The target is a bacterial HIT domain-containing protein.

Target sequence: MRKLGTLIHDRVEAARNGKNETVVCQTKSGWVVIGDVQFLKGYCLLLADPVVESLNSLTEEDRKQYLYETTVIGDALLDLTGCYRINYETLGNSEPALHTHIFPRYMSEKPEIRRYPAWFYDWENAPKFNRDEMADFANDLKQYLVKAGVAID

Starting minibinder sequence: SWHEFLVAVLAAVSNGTADLKEFEKELDELAKENGVEEDKVKEVKDALKELVENPEKQDQLAYSLNYAFLNAFNPGFFEEYAV

In silico complex, binder last:
Amino acid sequence: MRKLGTLIHDRVEAARNGKNETVVCQTKSGWVVIGDVQFLKGYCLLLADPVVESLNSLTEEDRKQYLYETTVIGDALLDLTGCYRINYETLGNSEPALHTHIFPRYMSEKPEIRRYPAWFYDWENAPKFNRDEMADFANDLKQYLVKAGVAID
Amino acid sequence: SWHEFLVAVLAAVSNGTADLKEFEKELDELAKENGVEEDKVKEVKDALKELVENPEKQDQLAYSLNYAFLNAFNPGFFEEYAV
């Protein structure tokens, strides 16, 4: 039985109210945000708004738009960073509200973990998001998404 | 740190230089330093033994080992990071 206030619900509510410091921009499908931790520099997410349980809760048209937007965000990361591949993780087993992790992957990652999912990283001691340090990246990502026609400005 | 140890284990298994007894000794020291409960230490040791003894299954068994480490050393991980 779903309770009010999953982490994703809280993050979307904060975004709607202009209180989510990690927001890059709004899209038709929701909010592009920079990840709280940056062990893979450029890690961001798409958070669905309105908040729904899964991809399969979306209408066909909204699902197509959501999935398209995730790949355009990935295109932006490929252009703006030195990554060679994007990992898209749309799970929801612990946080059952639609969101997609978008991880840039780098050939400079340690060989021992490069082929494994991002949860092999040290999330607890990772560099944390800092608005000032990431301001230029956030702006560049927003401008890319505006030019691509994905961002609502 | 326990993340550094995990990475070192994976490297040693890949290179064919893994020594289970040395790894278990270092794990015991890390567990003591971090206050990890004995039943969780055993779970990590079991996963470690499986990986060292079956290096051809490293990609599969690395997932089990990583999970055991998270359970032992960072038990709130999955709730905290919206997985």
């Amino acid at each position: 039985m779903r309770k009010l206030g999953t982490l994703i619900h809280d993050r979307v509510e904060a975004a709607r109210n202009g209180k989510n410091e990690t927001v890059v921009c709004q899209t038709k499908s929701g909010w592009v945000v920079i990840g709280d931790v940056q062990f893979l520099k450029g890690y961001c997410l798409l958070l669905a708004d309105p908040v729904v349980e899964s991809l399969n809760s979306l209408t066909e048209e909204d699902r197509k738009q959501y999935l398209y937007e995730t790949t355009v965000i990935g295109d932006a990361l490929l252009d703006l960073t030195g990554c060679y591949r994007i990992n898209y993780e749309t799970l929801g087993n612990s946080e059952p509200a639609l969101h997609t992790h978008i991880f840039p992957r780098y050939m400079s990652e340690k060989p021992e973990i490069r082929r494994y999912p991002a949860w092999f990283y040290d999330w607890e001691n990772a560099p944390k998001f800092n608005r000032d340090e990431m301001a230029d990246f956030a702006n560049d990502l927003k401008q890319y998404l505006v030019k691509a026609g994905v961002a609502i400005d | 740190s326990w993340h550094e140890f995990l990475v070192a284990v994976l490297a040693a298994v890949s290179n064919g230089t893994a020594d289970l007894k040395e790894f278990e000794k270092e794990l015991d020291e890390l567990a003591k330093e971090n206050g990890v409960e004995e039943d969780k230490v055993k779970e990590v040791k079991d996963a470690l033994k499986e990986l060292v003894e079956n290096p051809e299954k490293q990609d599969q068994l690395a997932y089990s080992l990583n999970y055991a480490f998270l359970n032992a050393f960072n038990p709130g991980f999955f709730e905290e990071y919206a997985v």

The structures and binding effects described here may be plausible, but all are computed and none is measured.

## Mutant 1

What follows from changing A to I at position 11, in the binder's first helix?

Predicted affinity decreases. The original alanine rests against the target's E112, whereas the mutant cannot be placed reliably on the target. A branched side chain may be too bulky for this spot. The starting design remains the parent, the best design so far.

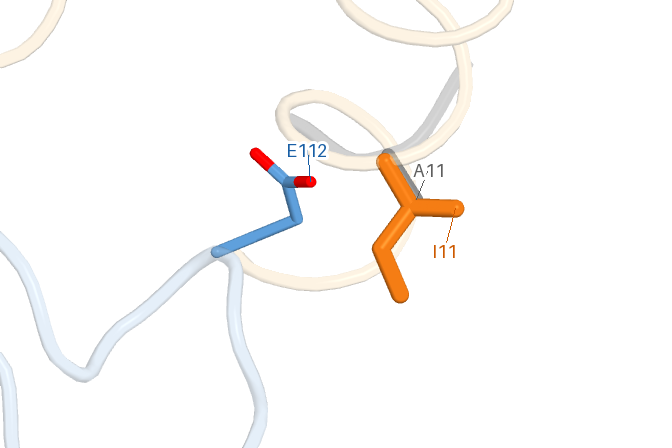
A to I at position 11 beside target E112, with the old side chain gray, the new one orange and target residues blue. Throughout, dashed lines are the polar contacts of just the one model drawn; a bond that most other predictions lack is treated as absent in the text.

## Mutant 2

How does N to R at position 74, in a binder loop, affect binding?

Predicted affinity is about the same. Asparagine only grazes the target's E124, while arginine lies against it and forms a salt bridge. Binder D59, however, stops packing against target Y116, which may offset the new charge pair. The parent stays.

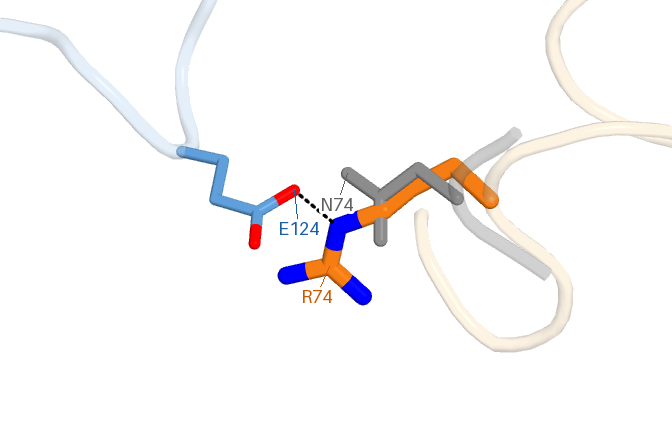
N to R at position 74, shown with target E124.

## Mutant 3

What does N to F at position 66, in the binder's fourth helix, do?

The substitution is computed to be neutral. Asparagine touches the target's F120, and the ring reaches W119 as well, but binder A62 loses its contact with F120. The hydrophobic contact may simply be redistributed, and the substitution is not kept.

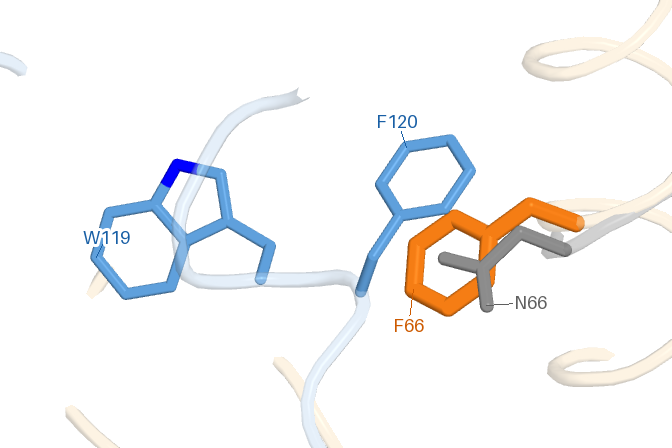
N to F at position 66, with target W119 and F120.

## Mutant 4

And what about N to M at position 66?

This too is predicted to leave binding essentially unchanged. Methionine adds target W119 to the existing F120 contact, with no loss elsewhere. Since neither nonpolar replacement helps, reaching W119 from here seems to matter little. The parent keeps asparagine.

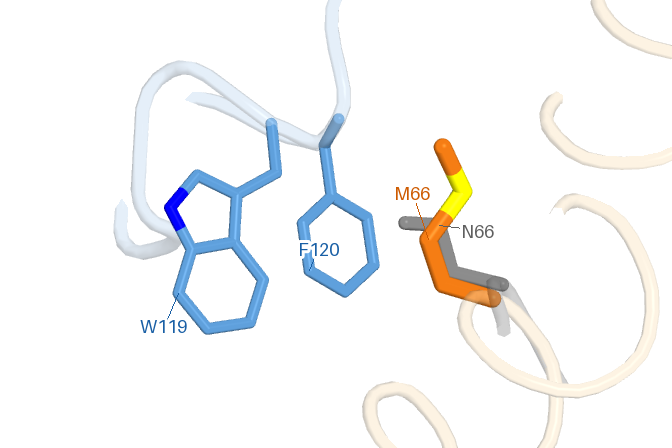
N to M at position 66, next to target W119 and F120.

## Mutant 5

In the binder's fifth helix, what is the effect of Y to E at position 81?

It is predicted to weaken binding. Tyrosine lies against the target's W123, and with glutamate the binder's placement becomes uncertain. A charged carboxylate is probably a poor substitute for a ring next to tryptophan, and the tyrosine stays.

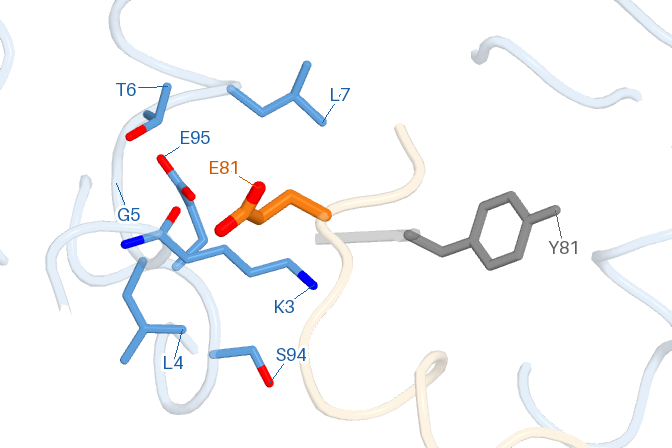
Y to E at position 81, with target residues including L7, S94 and E95.

## Mutant 6

How does the binder fare with F to L at position 77, also in the fifth helix?

Predicted affinity decreases sharply. The phenylalanine contacts both W119 and W123 of the target, while the leucine mutant yields no dependable model of the complex. Leucine is hydrophobic but lacks the broad, flat face that these tryptophans may need. The parent is retained.

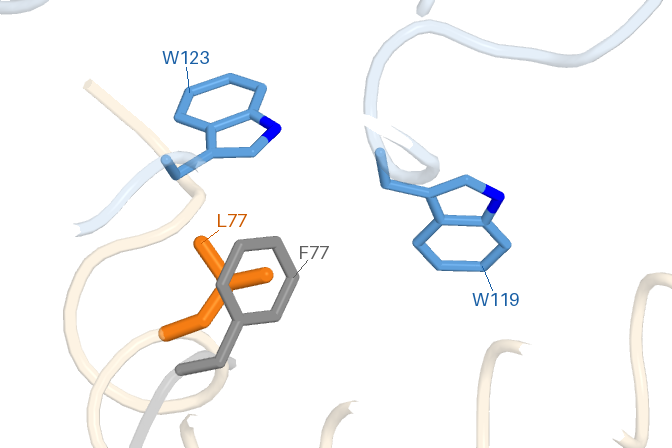
F to L at position 77, beside target W119 and W123.

## Mutant 7

What happens with V to F at position 83, the binder's last residue?

Predicted affinity increases. Valine offers only a backbone hydrogen bond to the target's S94. Phenylalanine keeps it, adds backbone bonds to G92 and N93, and nestles against L91, H101, W119 and W123. Binder F78 also gains contact with target W119, and binder E79 with target S94.

The ring appears to fill a largely hydrophobic pocket and anchor the tail along the target's loop. This mutant becomes the parent.

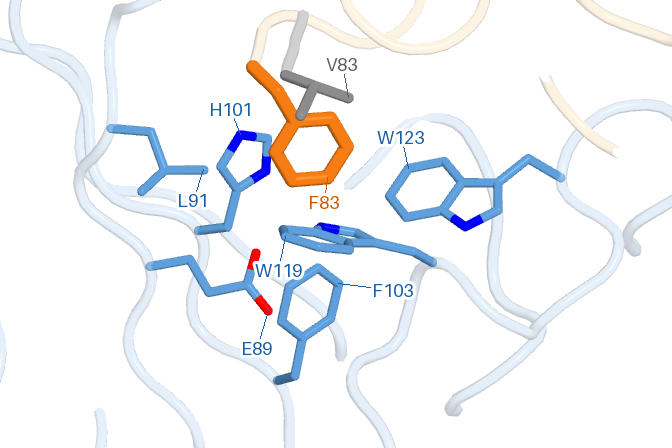
V to F at position 83, among target E89, L91, H101, F103, W119 and W123.

## Mutant 8

Starting from this parent, what does F to Q at position 83 do?

It is predicted to impair binding severely. Glutamine gives up the pocket packing and the backbone bonds to target G92, N93 and S94, instead touching L7 and bonding to H101 through its backbone. Binder A82 loses its own bond to H101, and binder E79 leaves target S94, though binder Y63 gains target W119. A polar amide seems unable to hold the tail in place, so phenylalanine stays.

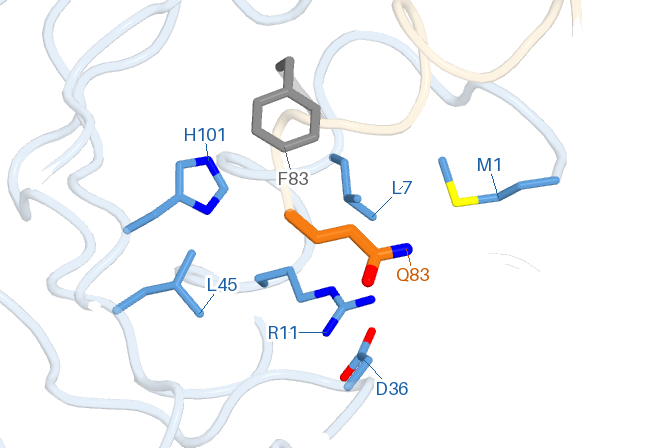
F to Q at position 83, with the old binder laid onto the new pose and target residues including L7, R11 and H101.

## Mutant 9

What is the outcome of F to M at position 77?

The substitution is computed to be highly unfavorable. Methionine still touches target W119 and W123, but binder F83 loses its contact with target L91 and its backbone bond to S94, and binder E79 also parts from S94. As with leucine, the missing ring may be the cause, perhaps because it helps position the tail. The parent stands.

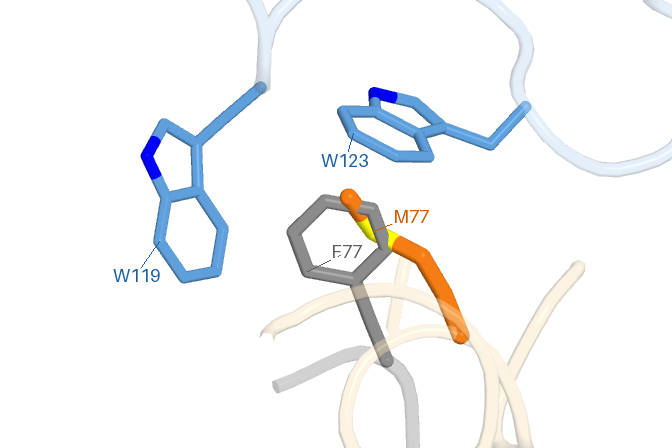
F to M at position 77, with target W119 and W123.

## Mutant 10

Back in the binder's first helix, how does L to Y at position 10 fare?

Predicted affinity hardly moves. Tyrosine keeps leucine's contact with target F120 and adds I113, while binder Y63, N66 and L70 all come against target W119. Binder F83 loses its backbone bond to target S94. The wider contact brings no clear predicted benefit, and leucine is kept.

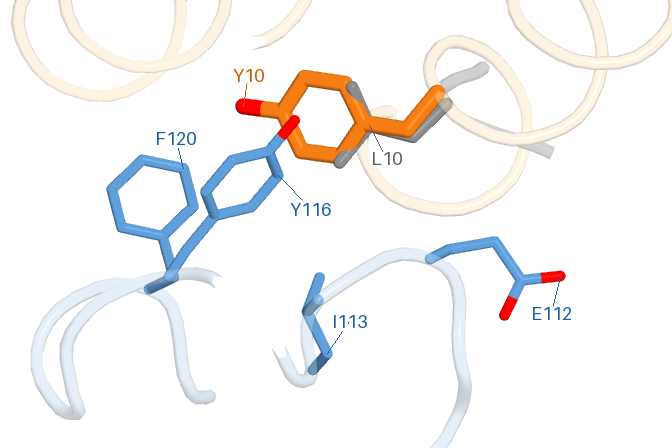
L to Y at position 10, near target E112, I113, Y116 and F120.

## Mutant 11

What results from F to I at position 77?

This is predicted to weaken binding greatly. The parent's ring sits against target W119 and W123, but with isoleucine no trustworthy arrangement emerges. Together with leucine and methionine, this suggests that the site needs aromatic shape as well as hydrophobicity. Phenylalanine remains.

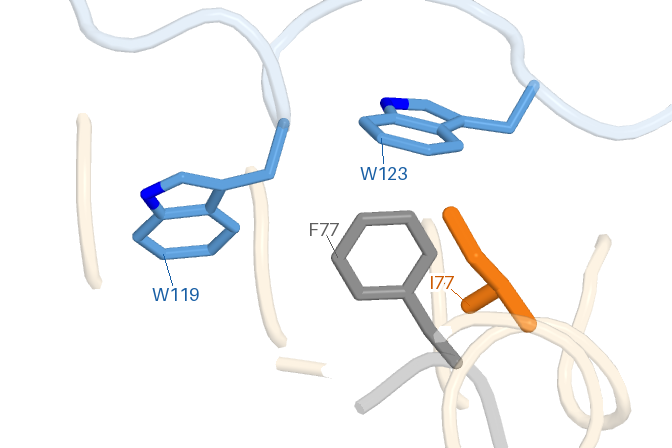
F to I at position 77, alongside target W119 and W123.

## Mutant 12

At the binder's N-terminus, what does S to Y at position 1 do?

Predicted affinity decreases. Serine makes no lasting contact with the target, whereas tyrosine touches D122 and hydrogen bonds to N125. These added contacts do not explain the decline, and the substitution is dropped.

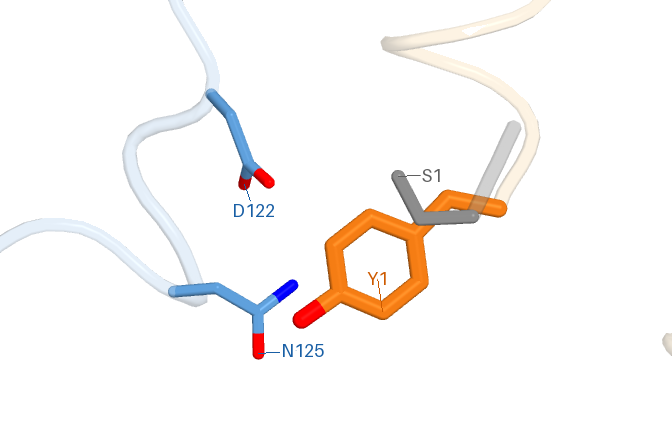
S to Y at position 1, with target D122 and N125.

## Mutant 13

How does E to K at position 80, in the binder's fifth helix, affect binding?

It is predicted to improve binding. Glutamate only brushes the target's L7, and lysine lightly touches both L7 and E124. Binder N74 settles against target E124, while binder E79 and F83 lose their links to target S94.

No salt bridge appears, so the contacts offer little explanation, but a positive charge near the acidic E124 plausibly suits the site better than a negative one. This mutant becomes the parent, carrying both K80 and F83.

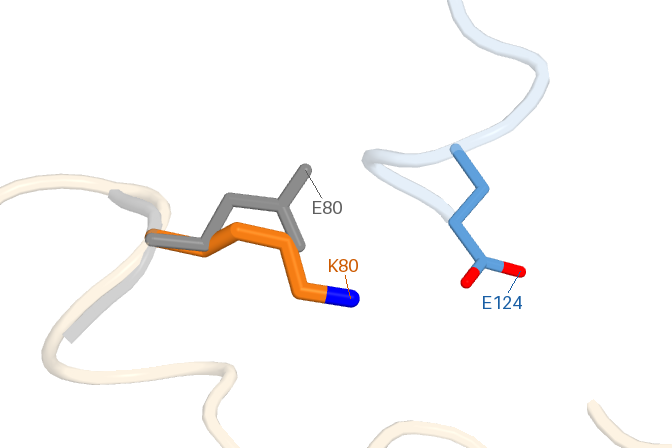
E to K at position 80, shown with target E124.

## Mutant 14

What follows from F to M at position 83?

The substitution is computed to be unfavorable. Methionine retains target W119, W123 and the backbone bond to G92, but loses L91, H101 and the bond to N93. Binder E79 regains target S94. Like valine and glutamine, methionine seems unable to fill the pocket as the ring does. The parent is unchanged.

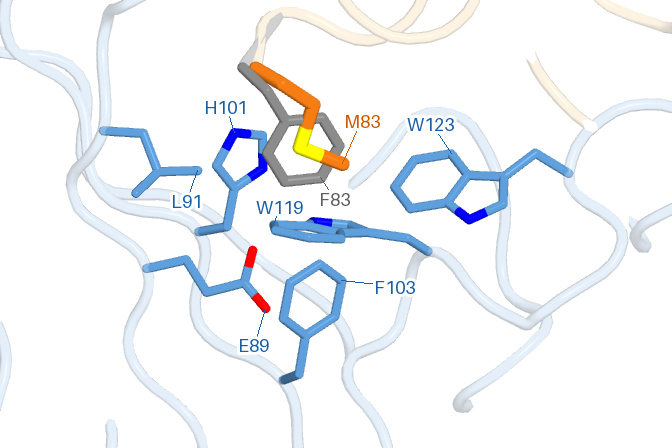
F to M at position 83, among target E89, L91, H101, F103, W119 and W123.

## Mutant 15

What is the effect of L to F at position 70, in the binder's fourth helix?

Predicted affinity decreases substantially. Leucine scarcely reaches target W119, while phenylalanine presses against it. Target E124 also gains hydrogen bonds from binder N74 and Y81 and a salt bridge with K80. These gains leave the result unexplained, although the larger ring might strain the binder's own packing. Leucine stays.

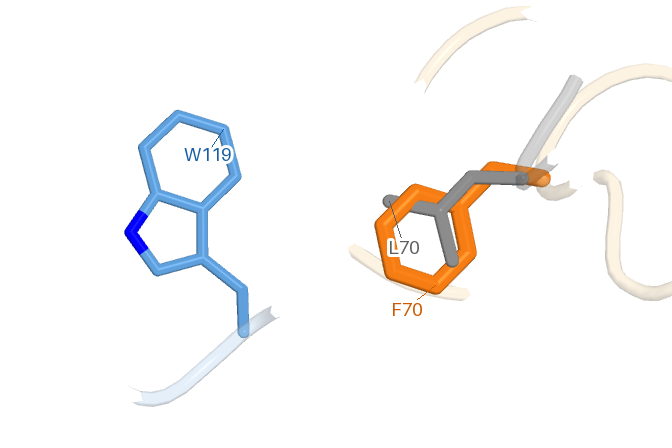
L to F at position 70, beside target W119.

## Mutant 16

How does the binder respond to Y to V at position 81?

This is predicted to impair binding markedly. Valine still touches target W123, and binder F83 gains a backbone bond to target E95. However, binder F77 and F78 lose target W119, and binder N74 loses target E124. Taken with the glutamate mutant, this suggests that tyrosine's large ring helps seat the whole helix. The parent is kept.

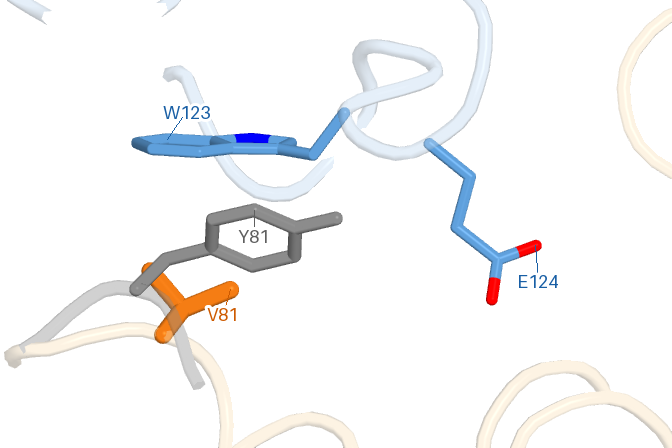
Y to V at position 81, with target W123 and E124.

## Mutant 17

What does A to K at position 82, in the binder's tail, do?

The substitution is computed to be strongly unfavorable. Lysine keeps alanine's contact with target E95 and its backbone bonds to H99 and H101. It also reaches target L7, I8 and R11 and forms a salt bridge with D36, while binder N74, K80 and Y81 gain polar links to target E124.

The new charge, though, sits close to the target's positive R11. Repulsion and crowding may outweigh the gains, and alanine stays.

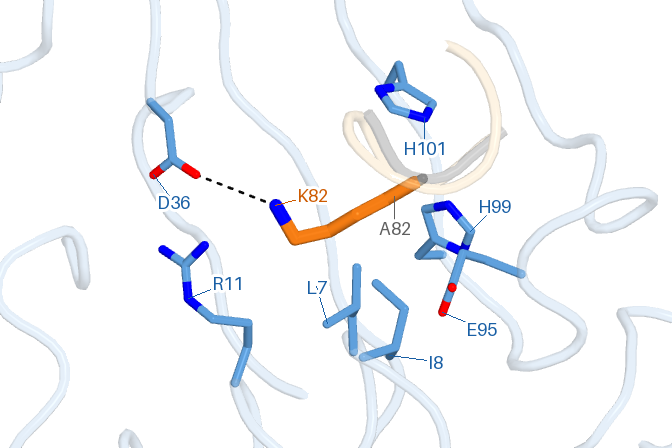
A to K at position 82, with target L7, I8, R11, D36, E95, H99 and H101.

## Mutant 18

What happens with A to R at position 62, in the binder's fourth helix?

Predicted affinity decreases steeply. Alanine fits against target Y116 and F120, whereas arginine keeps only Y116. Binder Y67 gains target W119, but binder V7, D59 and N74 lose their packing against target E112, Y116 and E124, respectively. The long, charged side chain probably pushes closely fitted surfaces apart, and it is not adopted.

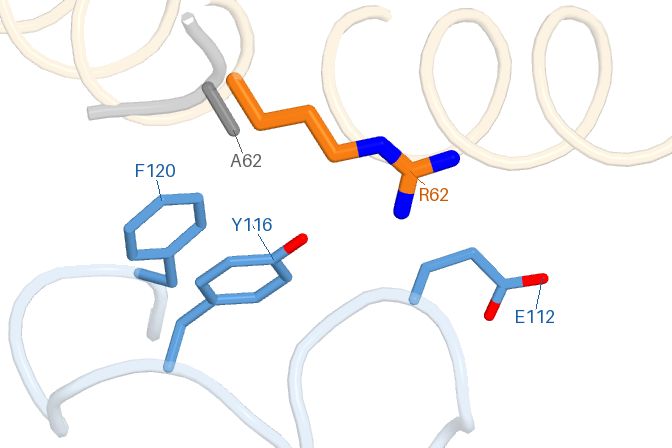
A to R at position 62, near target E112, Y116 and F120.

## What the target wants

The best design is mutant 13, which combines V to F at position 83 with E to K at position 80. Its predicted affinity is far higher than that of the starting design, and its interface is modelled with confidence.

Final sequence: SWHEFLVAVLAAVSNGTADLKEFEKELDELAKENGVEEDKVKEVKDALKELVENPEKQDQLAYSLNYAFLNAFNPGFFEKYAF

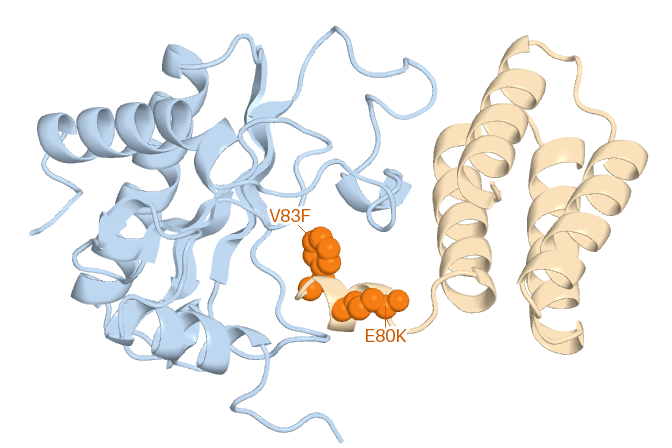
The whole final complex, with the target pale blue, the binder pale orange and the side chains that differ from the start as orange spheres.

The predictions favor aromatic rings around the target's W119 and W123. Binder F83 fills the pocket these form with L91 and H101, while its backbone bonds to target G92 and N93. Binder F77 and Y81 also do best as rings, and F78 adds contact with W119. Near target E124, lysine is favored over glutamate at binder position 80.

Small side chains are favored where the fit appears close: binder A11 against target E112, A62 against Y116 and F120, and A82, whose backbone bonds to H99 and H101. Binder positions 10, 66 and 74 tolerate the replacements tried, without predicted gain. Binder H3, V7, D59 and Y63 also contribute to the modelled interface, including a salt bridge from D59 to target R115, but their preferences are untested.

The predictions argue against removing the rings at binder positions 77, 81 and 83, putting long, positive side chains at 62 or 82, and adding bulk at 1, 11 or 70. Extra contacts alone are a poor guide to predicted affinity on this target.